Side-chain requirements for a nanobody against a Chloroflexota response regulator

The chemical problem at this site on a response regulator from Chloroflexota is to cover exposed nonpolar side chains while satisfying the polar groups around them. Valine, leucine and methionine lie beside an accessible stretch of strand backbone, with arginines and acidic residues nearby, and any polar group that a binder shields from water needs a new partner. All structures and outcomes described here are computed predictions, untested by experiment.

Target sequence: MADAIMIVDDDRDFRTTLHEISQDEGWGVVSTEDGYQAIQLASMSPFDLVFMDIRMPGIDGVETFLKIKETLPECMVVMMTGHADQSLIKKALREGAITCLRKPVSIEQVLEIASKALPQR

Starting nanobody sequence: QVQLVESGGGSVQPGGSLRLSCVVSGYTGSPNIVGWFRQVPGKGLEWVSGIWILVSKAYYADSVKGRFTISQDNAKNTVYLQMNSLKPEDTAMYYCAALLYDYYSGTNNVYWGKGTQVTVSS

Here is the predicted structure of the unmutated complex.
Amino acid sequence: MADAIMIVDDDRDFRTTLHEISQDEGWGVVSTEDGYQAIQLASMSPFDLVFMDIRMPGIDGVETFLKIKETLPECMVVMMTGHADQSLIKKALREGAITCLRKPVSIEQVLEIASKALPQR
Amino acid sequence: QVQLVESGGGSVQPGGSLRLSCVVSGYTGSPNIVGWFRQVPGKGLEWVSGIWILVSKAYYADSVKGRFTISQDNAKNTVYLQMNSLKPEDTAMYYCAALLYDYYSGTNNVYWGKGTQVTVSS
Repeated sequence: MADAIMIVDDDRDFRTTLHEISQDEGWGVVSTEDGYQAIQLASMSPFDLVFMDIRMPGIDGVETFLKIKETLPECMVVMMTGHADQSLIKKALREGAITCLRKPVSIEQVLEIASKALPQR
Repeated sequence: QVQLVESGGGSVQPGGSLRLSCVVSGYTGSPNIVGWFRQVPGKGLEWVSGIWILVSKAYYADSVKGRFTISQDNAKNTVYLQMNSLKPEDTAMYYCAALLYDYYSGTNNVYWGKGTQVTVSS
């Protein structure tokens, strides 16, 4: 029973804190700072859940999610957003993102969603 | 610094078996993921199998499921790929890759081995 998450966020402090806490929970965790790398990592191993910035330089979170779904159709995504970009939020939810969380996103919110989304151990 | 070294390749007849090894050195701690990829000259890389080290979860491409088994020996920082019932289409250069967490960047970085040749022919 693997609980595997990917964290895609360009904020190093948030990303590293979440990575370490999630590993302490016993989850498989990988982290990256951009959508192109996220797509590459998704081609290298299955993931159950991705926490992803909706707005990123180059490729946005929705396009990143669509590319990841080509490889991992069962992968769940939670988007993280700053000030509302209503068109991206609506697109993300239409394309099947579980939800969108407004930044600042607390570590507790992420852990609660992950614990509910991943199988019991 | 970080090095991935594959071994165990060779030539075998169809129906035979080989066991590949991938040793990860120069890294303090355990990799998050170790995976196997293969490449036939002139074609792209094909993902074969992977294992999440910390949760001991293995995954396989459909083309090898039931024939290949990935396993780990964490005391030796080694991942194995047991390849049974080998077919001519399994002929390829096999590479291991590891996703290692880089404390300074806070990201997982990908490291590749140099590959080991597997040839399956009559």

Numbering is sequential along each chain and follows no antibody scheme. In the starting model, nanobody Trp52 in CDR2 lies against the target's strands, while framework residues Phe37 and Trp47 meet target Met44. The CDR3 backbone forms hydrogen bonds with target Arg12, Arg15 and Ser31. Each variant is made from, and compared with, the working design, meaning the best nanobody so far.

The first variant changes Tyr101 to Arg and Tyr104 to Val in CDR3. Tyr101 rests against target His19, and the backbone of Tyr104 hydrogen-bonds to target Arg12. The pair is expected to make little difference and is not kept. Arg101 only grazes target Thr16 and His19, while Val104 preserves the backbone bond. Contacts gained with target Gln37 and Gln40 may offset those lost elsewhere with Gln23 and Arg12.

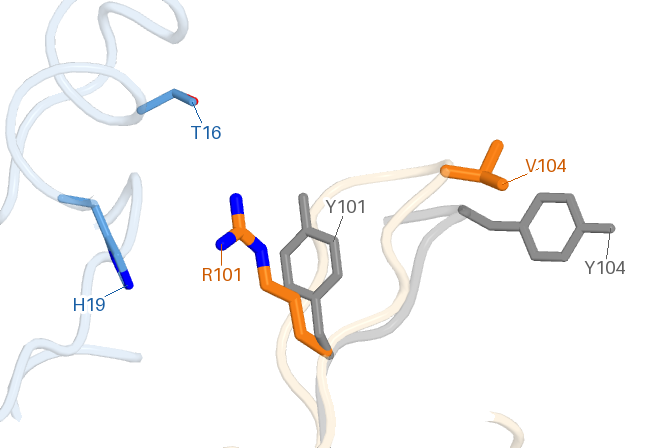
Tyr101 to Arg and Tyr104 to Val near target Thr16 and His19, with the old binder laid onto the new pose, old side chains in gray, new ones in orange and target residues in blue. These views use one predicted model apiece and draw its polar contacts as dashes; a bond that most other predictions lack is treated as absent in the text.

Ile33 to Leu in CDR1 is paired with Asn108 to Asp in CDR3. Ile33 touches target Val30 and Ser45, and Asn108 lies on target Val30 while hydrogen-bonding to the Ser31 backbone. Together the mutations are expected to help greatly, and both enter the working design. Leu33 now meets target Met44, and Asp108 keeps the asparagine's contacts. Nanobody Val55 gains target Gly26, although Trp52 loses its bond to target Ser45 and Leu54 leaves target Gln23. Leucine may fit the methionine better, but neither mutation can be credited alone.

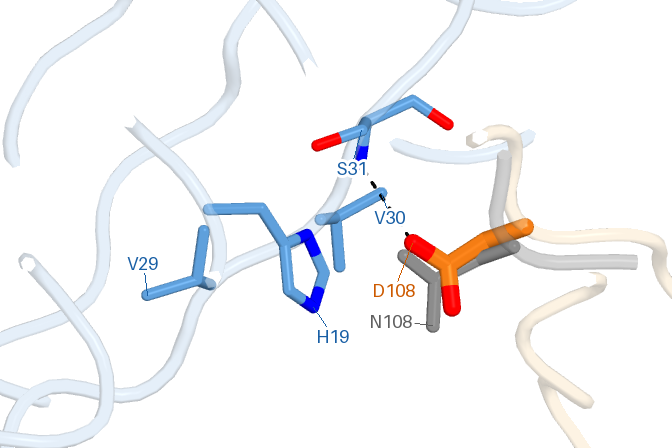
Asn108 to Asp, with target His19, Val29, Val30 and Ser31.

The next variant combines Leu33 to Tyr with Ala97 to Phe. Leu33 sits against target Met44, which Ala97 in CDR3 scarcely reaches. No appreciable change is expected, so the working design stands. Phe97 takes up contact with the methionine and Tyr33 meets target Ser45, but nanobody Leu99 loses target Val30 and Met44. The rings seem to trade one set of nonpolar contacts for another.

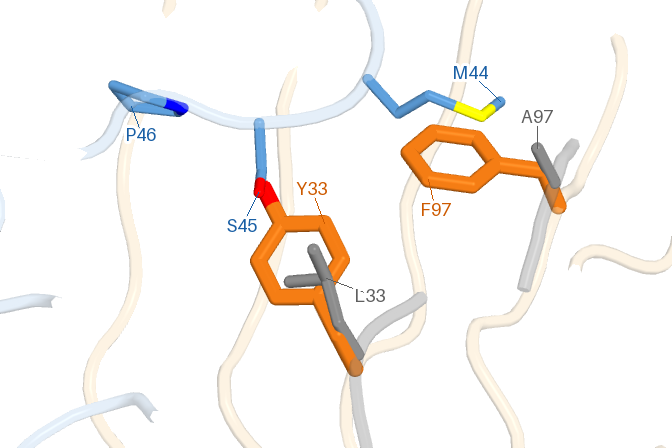
Leu33 to Tyr and Ala97 to Phe, with target Met44, Ser45 and Pro46.

Tyr59 to Phe in CDR2 comes with Asp108 to Glu. Tyr59 touches target Met1 and Ala2 and hydrogen-bonds to the Ala2 backbone, while Asp108 engages target Val30 and Ser31. This combination is expected to hurt and is dropped. Phe59, lacking the hydroxyl, loses its bond and lies on target Ser45 and Pro46. Glu108 keeps the backbone pairing with target Ser31 and gains a backbone bond to Gln37, but its longer side chain no longer bonds to Ser31. Either lost bond could contribute.

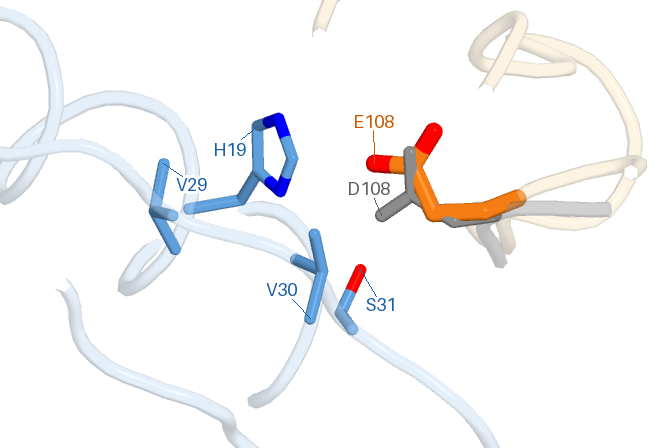
Asp108 to Glu, with target His19, Val29, Val30 and Ser31.

Tyr103 to Ser alters a CDR3 residue whose backbone bonds to target Arg12. The expected effect is neutral, and tyrosine stays. Serine makes the same bond, suggesting that the ring adds little here.

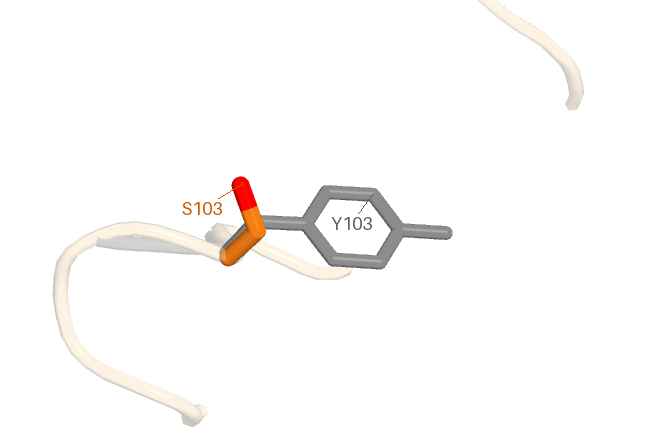
Tyr103 to Ser, with no target residue close enough to be drawn.

Another variant joins Tyr59 to Asn with Gly106 to Met. Tyr59 contacts target Met1 and Ala2, and Gly106 in CDR3 bonds through its backbone to target Arg15. These mutations are expected to hurt badly and are discarded. Asn59 touches target Ala2 and Pro46 without a hydrogen bond. Met106 retains the bond to target Arg15, but nanobody Tyr103 loses its bond to target Arg12, perhaps because the added side chain disturbs the loop.

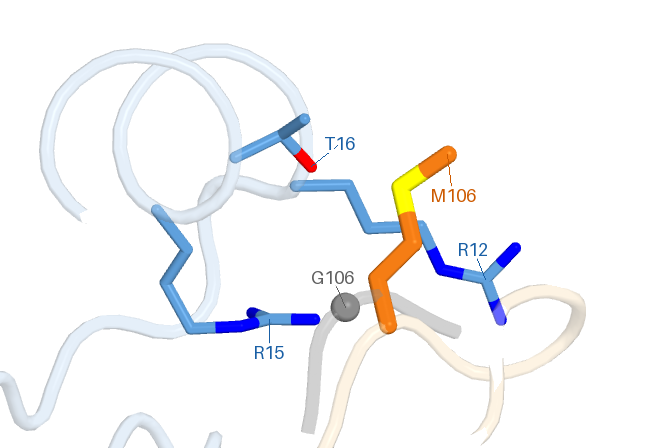
Gly106 to Met, with target Arg12, Arg15 and Thr16.

Gly106 to Ala and Asp108 to Glu change the residues that bond to target Arg15 and Ser31, respectively. The pair is expected to hurt severely and is not adopted. No reliable arrangement of the complex emerges, so contacts cannot explain the result or divide it between the mutations.

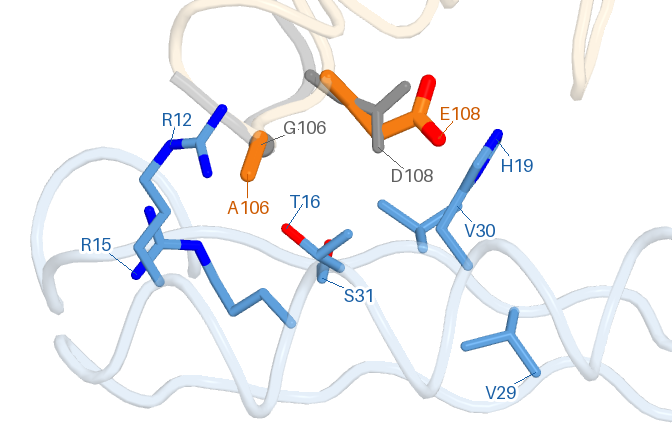
Gly106 to Ala and Asp108 to Glu, with target Arg12, Arg15, Thr16, His19 and Val29 through Ser31.

Gly106 to Asn is made alone, again at the backbone contact with target Arg15. By itself it is expected to hurt greatly, and glycine remains. The modelled placement is too uncertain for contacts to be read. Glycine fits tight spaces and adopts backbone angles that are costly for other residues, and the loop may depend on either property.

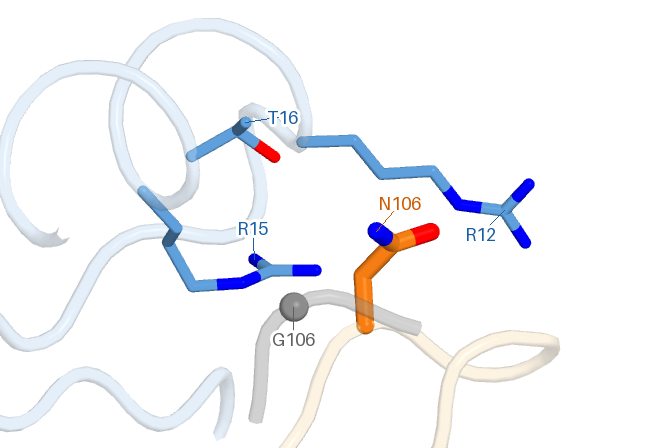
Gly106 to Asn, with target Arg12, Arg15 and Thr16.

Ser105 to Glu changes the neighboring residue, whose backbone also bonds to target Arg15. It is expected neither to help nor to hurt, and is set aside. The bond survives, although the new carboxylate sits near the like charge of target Glu33, and nanobody Thr107 loses touch with that residue. The preserved backbone contact may matter more than these drawbacks.

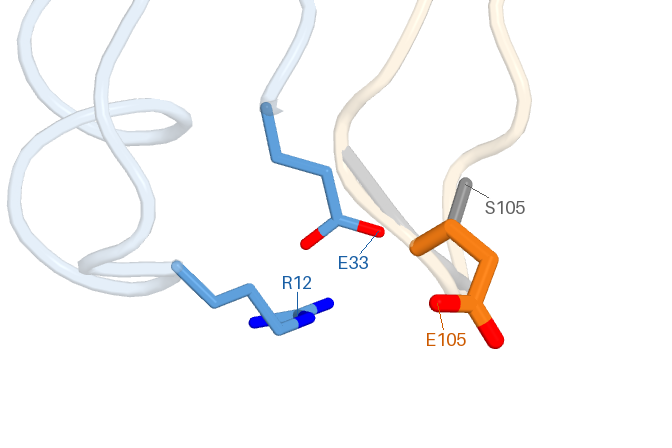
Ser105 to Glu, with target Arg12 and Glu33.

Leu33 to Gly is combined with Val55 to Thr in CDR2. Leu33 contacts target Met44, and Val55 lies against target Gly26. Expected to hurt considerably, this variant is not carried forward. Gly33 makes no lasting contact, and Thr55 merely brushes target Gly26 and Gly28. Nanobody Trp52 also loses target Val29, and Leu99 loses target Val30 and Leu41. A side chain at position 33 may support the surrounding nonpolar cluster, though the threonine could share responsibility.

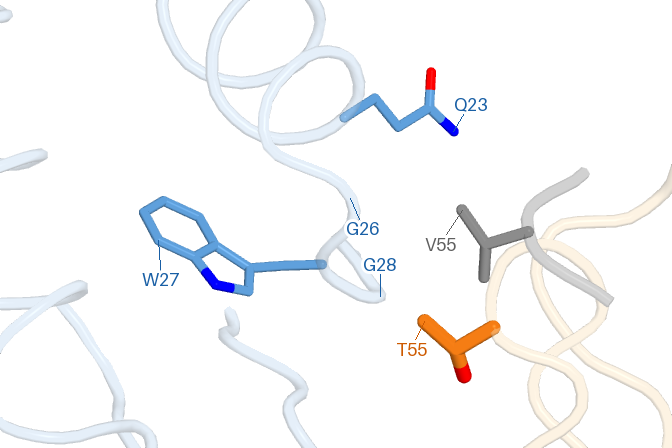
Val55 to Thr, with target Gln23, Gly26, Trp27 and Gly28.

Gly106 to Ser places a small polar side chain where the backbone meets target Arg15. The mutation is expected to hurt greatly and is rejected. Serine keeps the backbone bond, touches target Arg15 and adds a hydrogen bond to target Thr16, so the contacts do not explain the outcome. A need for glycine's small size or flexibility would fit all the variants at this position.

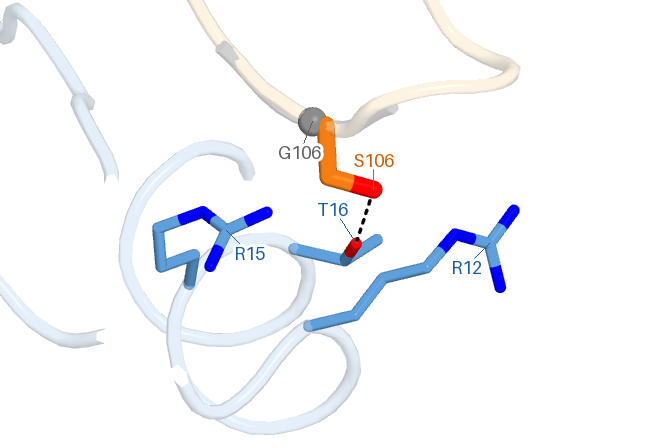
Gly106 to Ser, with target Arg12, Arg15 and Thr16.

Asn32 to Tyr in CDR1 accompanies Asp108 to Ser. Both original residues hydrogen-bond to the target's strand backbone, at Val29 and Ser31 respectively. The changes are expected to hurt severely, and neither is retained. The complex has no dependable predicted geometry. Loss of polar partners for the strand is a plausible cause, but there are no reliable contacts to confirm it.

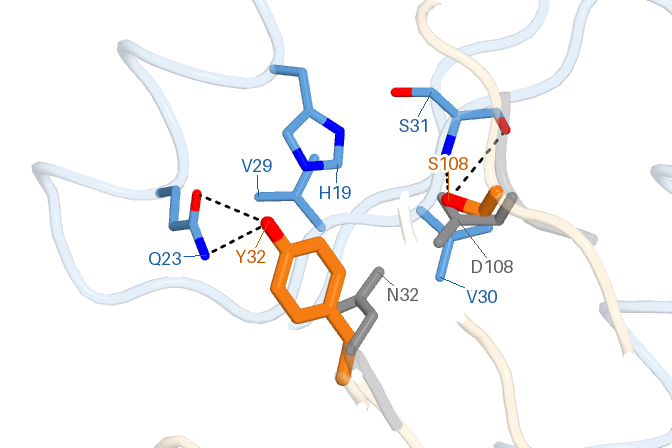
Asn32 to Tyr and Asp108 to Ser, with target His19, Gln23, Val29, Val30 and Ser31.

Ser105 to Asp is tried with Asp108 to Asn, which restores the starting residue there. Ser105 bonds to target Arg15, and Asp108 contacts target Val30 and Ser31. The variant is expected to hurt, leaving the working design unchanged. Asp105 has only marginal contact with target Arg12 and Arg15, while Asn108 bonds to target Ser31 and Gln37 without the backbone-to-backbone pairing. Nanobody Tyr103 and Gly106 lose their bonds to the arginines, and Tyr101 and Tyr103 find target Ser31 and Gln23. CDR3 appears to settle into a less favorable position.

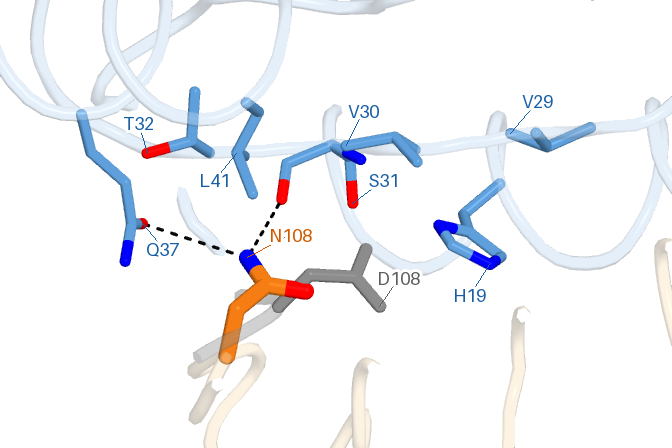
Asp108 to Asn, with target His19, Val29 through Thr32, Gln37 and Leu41.

Trp52 to Phe alters the ring that covers target Ala4, Gly28, Val29, Val30 and Phe47. This single mutation is expected to help greatly and joins the working design. Phe52 covers much the same patch, touching target Ser45 in place of Phe47, while nanobody Val110 eases away from target Met44. The smaller ring may fit more comfortably, and it has no indole NH needing a partner, although the contacts alone do not explain so large a gain.

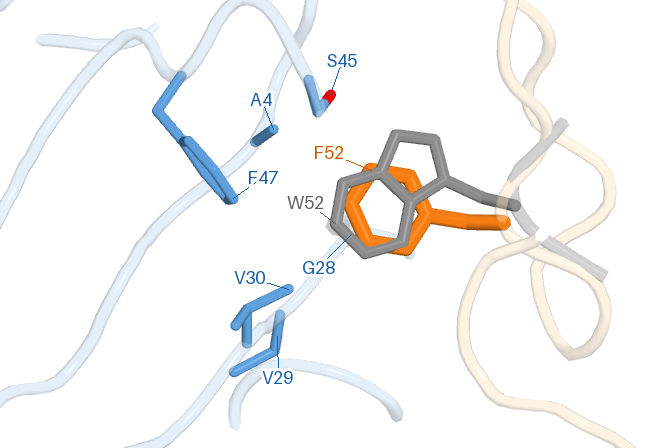
Trp52 to Phe, with target Ala4, Gly28, Val29, Val30, Ser45 and Phe47.

Val110 to Ile enlarges a CDR3 residue that now only skims target Leu41 and Met44. Essentially no change is expected, and valine is kept. Isoleucine makes fuller contact with target Gln40, Leu41 and Met44, so extra packing here seems to be worth little.

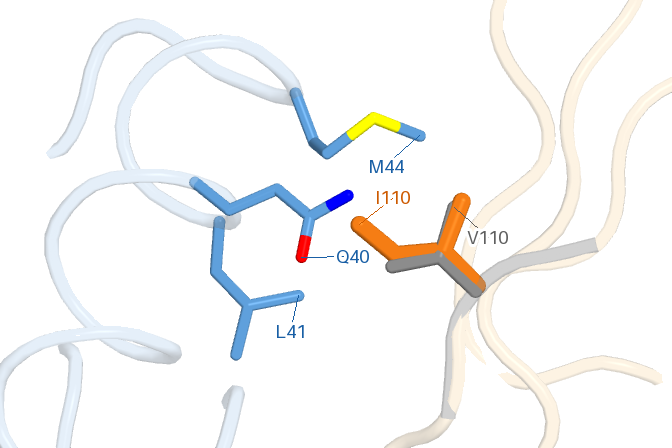
Val110 to Ile, with target Gln40, Leu41 and Met44.

Tyr104 to Arg puts a positive charge on a residue whose backbone bonds to target Arg12. Predicted binding is about the same, and the mutation is left out. The bond persists, as it does with valine, which suggests that this position acts mainly through its backbone.

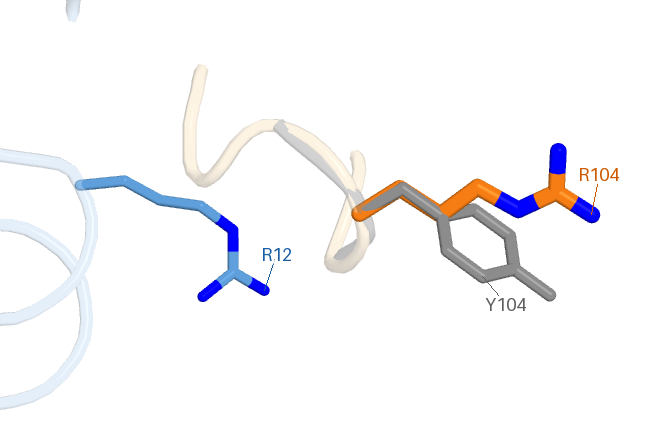
Tyr104 to Arg, with target Arg12.

Lys57 to Arg in CDR2 is paired with Tyr103 to Arg. Lys57 forms a salt bridge with target Asp3, bonds to the target Gly26 backbone and lies near the like charge of target Arg121. The Tyr103 backbone bonds to target Arg12. The pair is expected to have little effect and is not taken up. Arg57 keeps the lysine's interactions and also rests against target Asp3. Arg103 adds a salt bridge to target Glu20, while Phe52 loses target Val29. Surface salt bridges compete with water, which may limit the benefit.

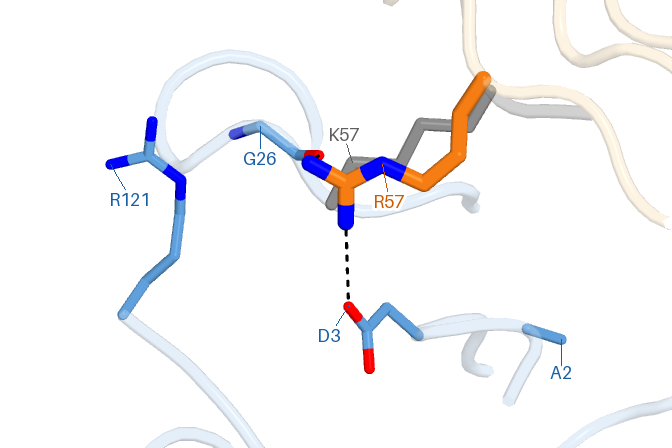
Lys57 to Arg, with target Ala2, Asp3, Gly26 and Arg121.

Lys57 to Arg is also combined with Leu99 to Ala in CDR3. Lys57 engages target Asp3 and Gly26, and Leu99 touches target Val30, Leu41 and Met44. This pairing is expected to help, and both mutations are adopted. Arg57 lies against target Asp3 and bonds to the backbones of Asp3 and Gly26, with neither the salt bridge nor the close approach to target Arg121. Ala99 touches only target Met44. Nanobody Leu33, Trp47 and Phe52 gain target Ser45, Met44 and Phe47 respectively, although Phe52 leaves target Ser45 and Val55 leaves target Trp27. Alanine may give its neighbors room to settle, but its contribution cannot be separated from the arginine's.

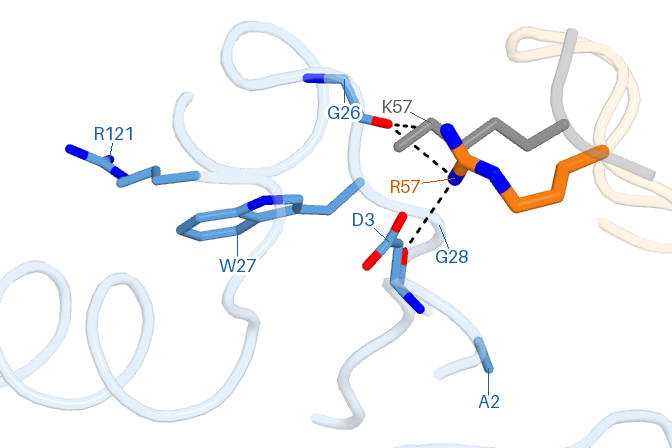
Lys57 to Arg, with target Ala2, Asp3, Gly26, Trp27, Gly28 and Arg121.

The best design overall carries Ile33 to Leu, Trp52 to Phe, Lys57 to Arg, Leu99 to Ala and Asn108 to Asp. Its interface is modelled with confidence and is predicted to be far better than the starting one.

Final nanobody sequence: QVQLVESGGGSVQPGGSLRLSCVVSGYTGSPNLVGWFRQVPGKGLEWVSGIFILVSRAYYADSVKGRFTISQDNAKNTVYLQMNSLKPEDTAMYYCAAALYDYYSGTDNVYWGKGTQVTVSS

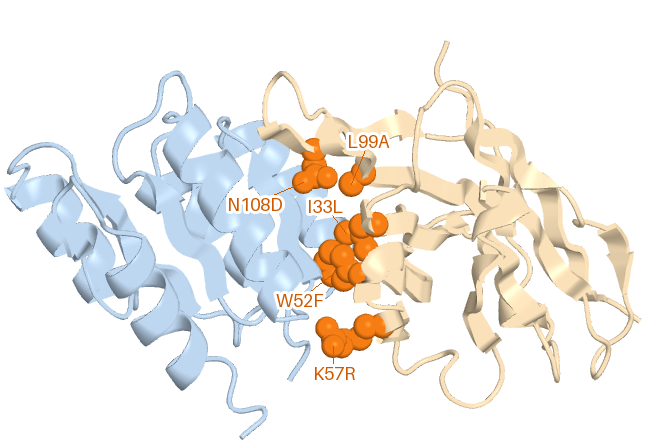
The whole final complex, with the target in pale blue, the nanobody in pale orange and side chains that differ from the start as orange spheres.

Against this target, the predictions favor a nonpolar center built from side chains that fit without excess bulk. Phenylalanine at nanobody position 52, over target Ala4, Gly28 through Val30 and Phe47, is the only gain traced to a single mutation. Nanobody Leu33, Phe37, Trp47, Ala99 and Val110 surround target Met44, where larger residues at positions 33, 97 and 110 bring no predicted benefit.

Around that center, the predictions favor polar side chains that reach the target's backbone: nanobody Asn32 for target Val29, Arg57 for Asp3 and Gly26, Tyr59 for Ala2, and Asp108 for Ser31. These preferences, like those for Leu33 and Ala99, rest on paired mutations. CDR3 holds target Arg12 and Arg15 through its own backbone, tolerating varied side chains at positions 103 and 104 but calling for glycine at 106. Replacing that glycine is the clearest change to avoid. With less certainty, the predictions also argue against removing the side chain at 33, giving up the hydroxyl at 59, or exchanging Asn32 or Asp108.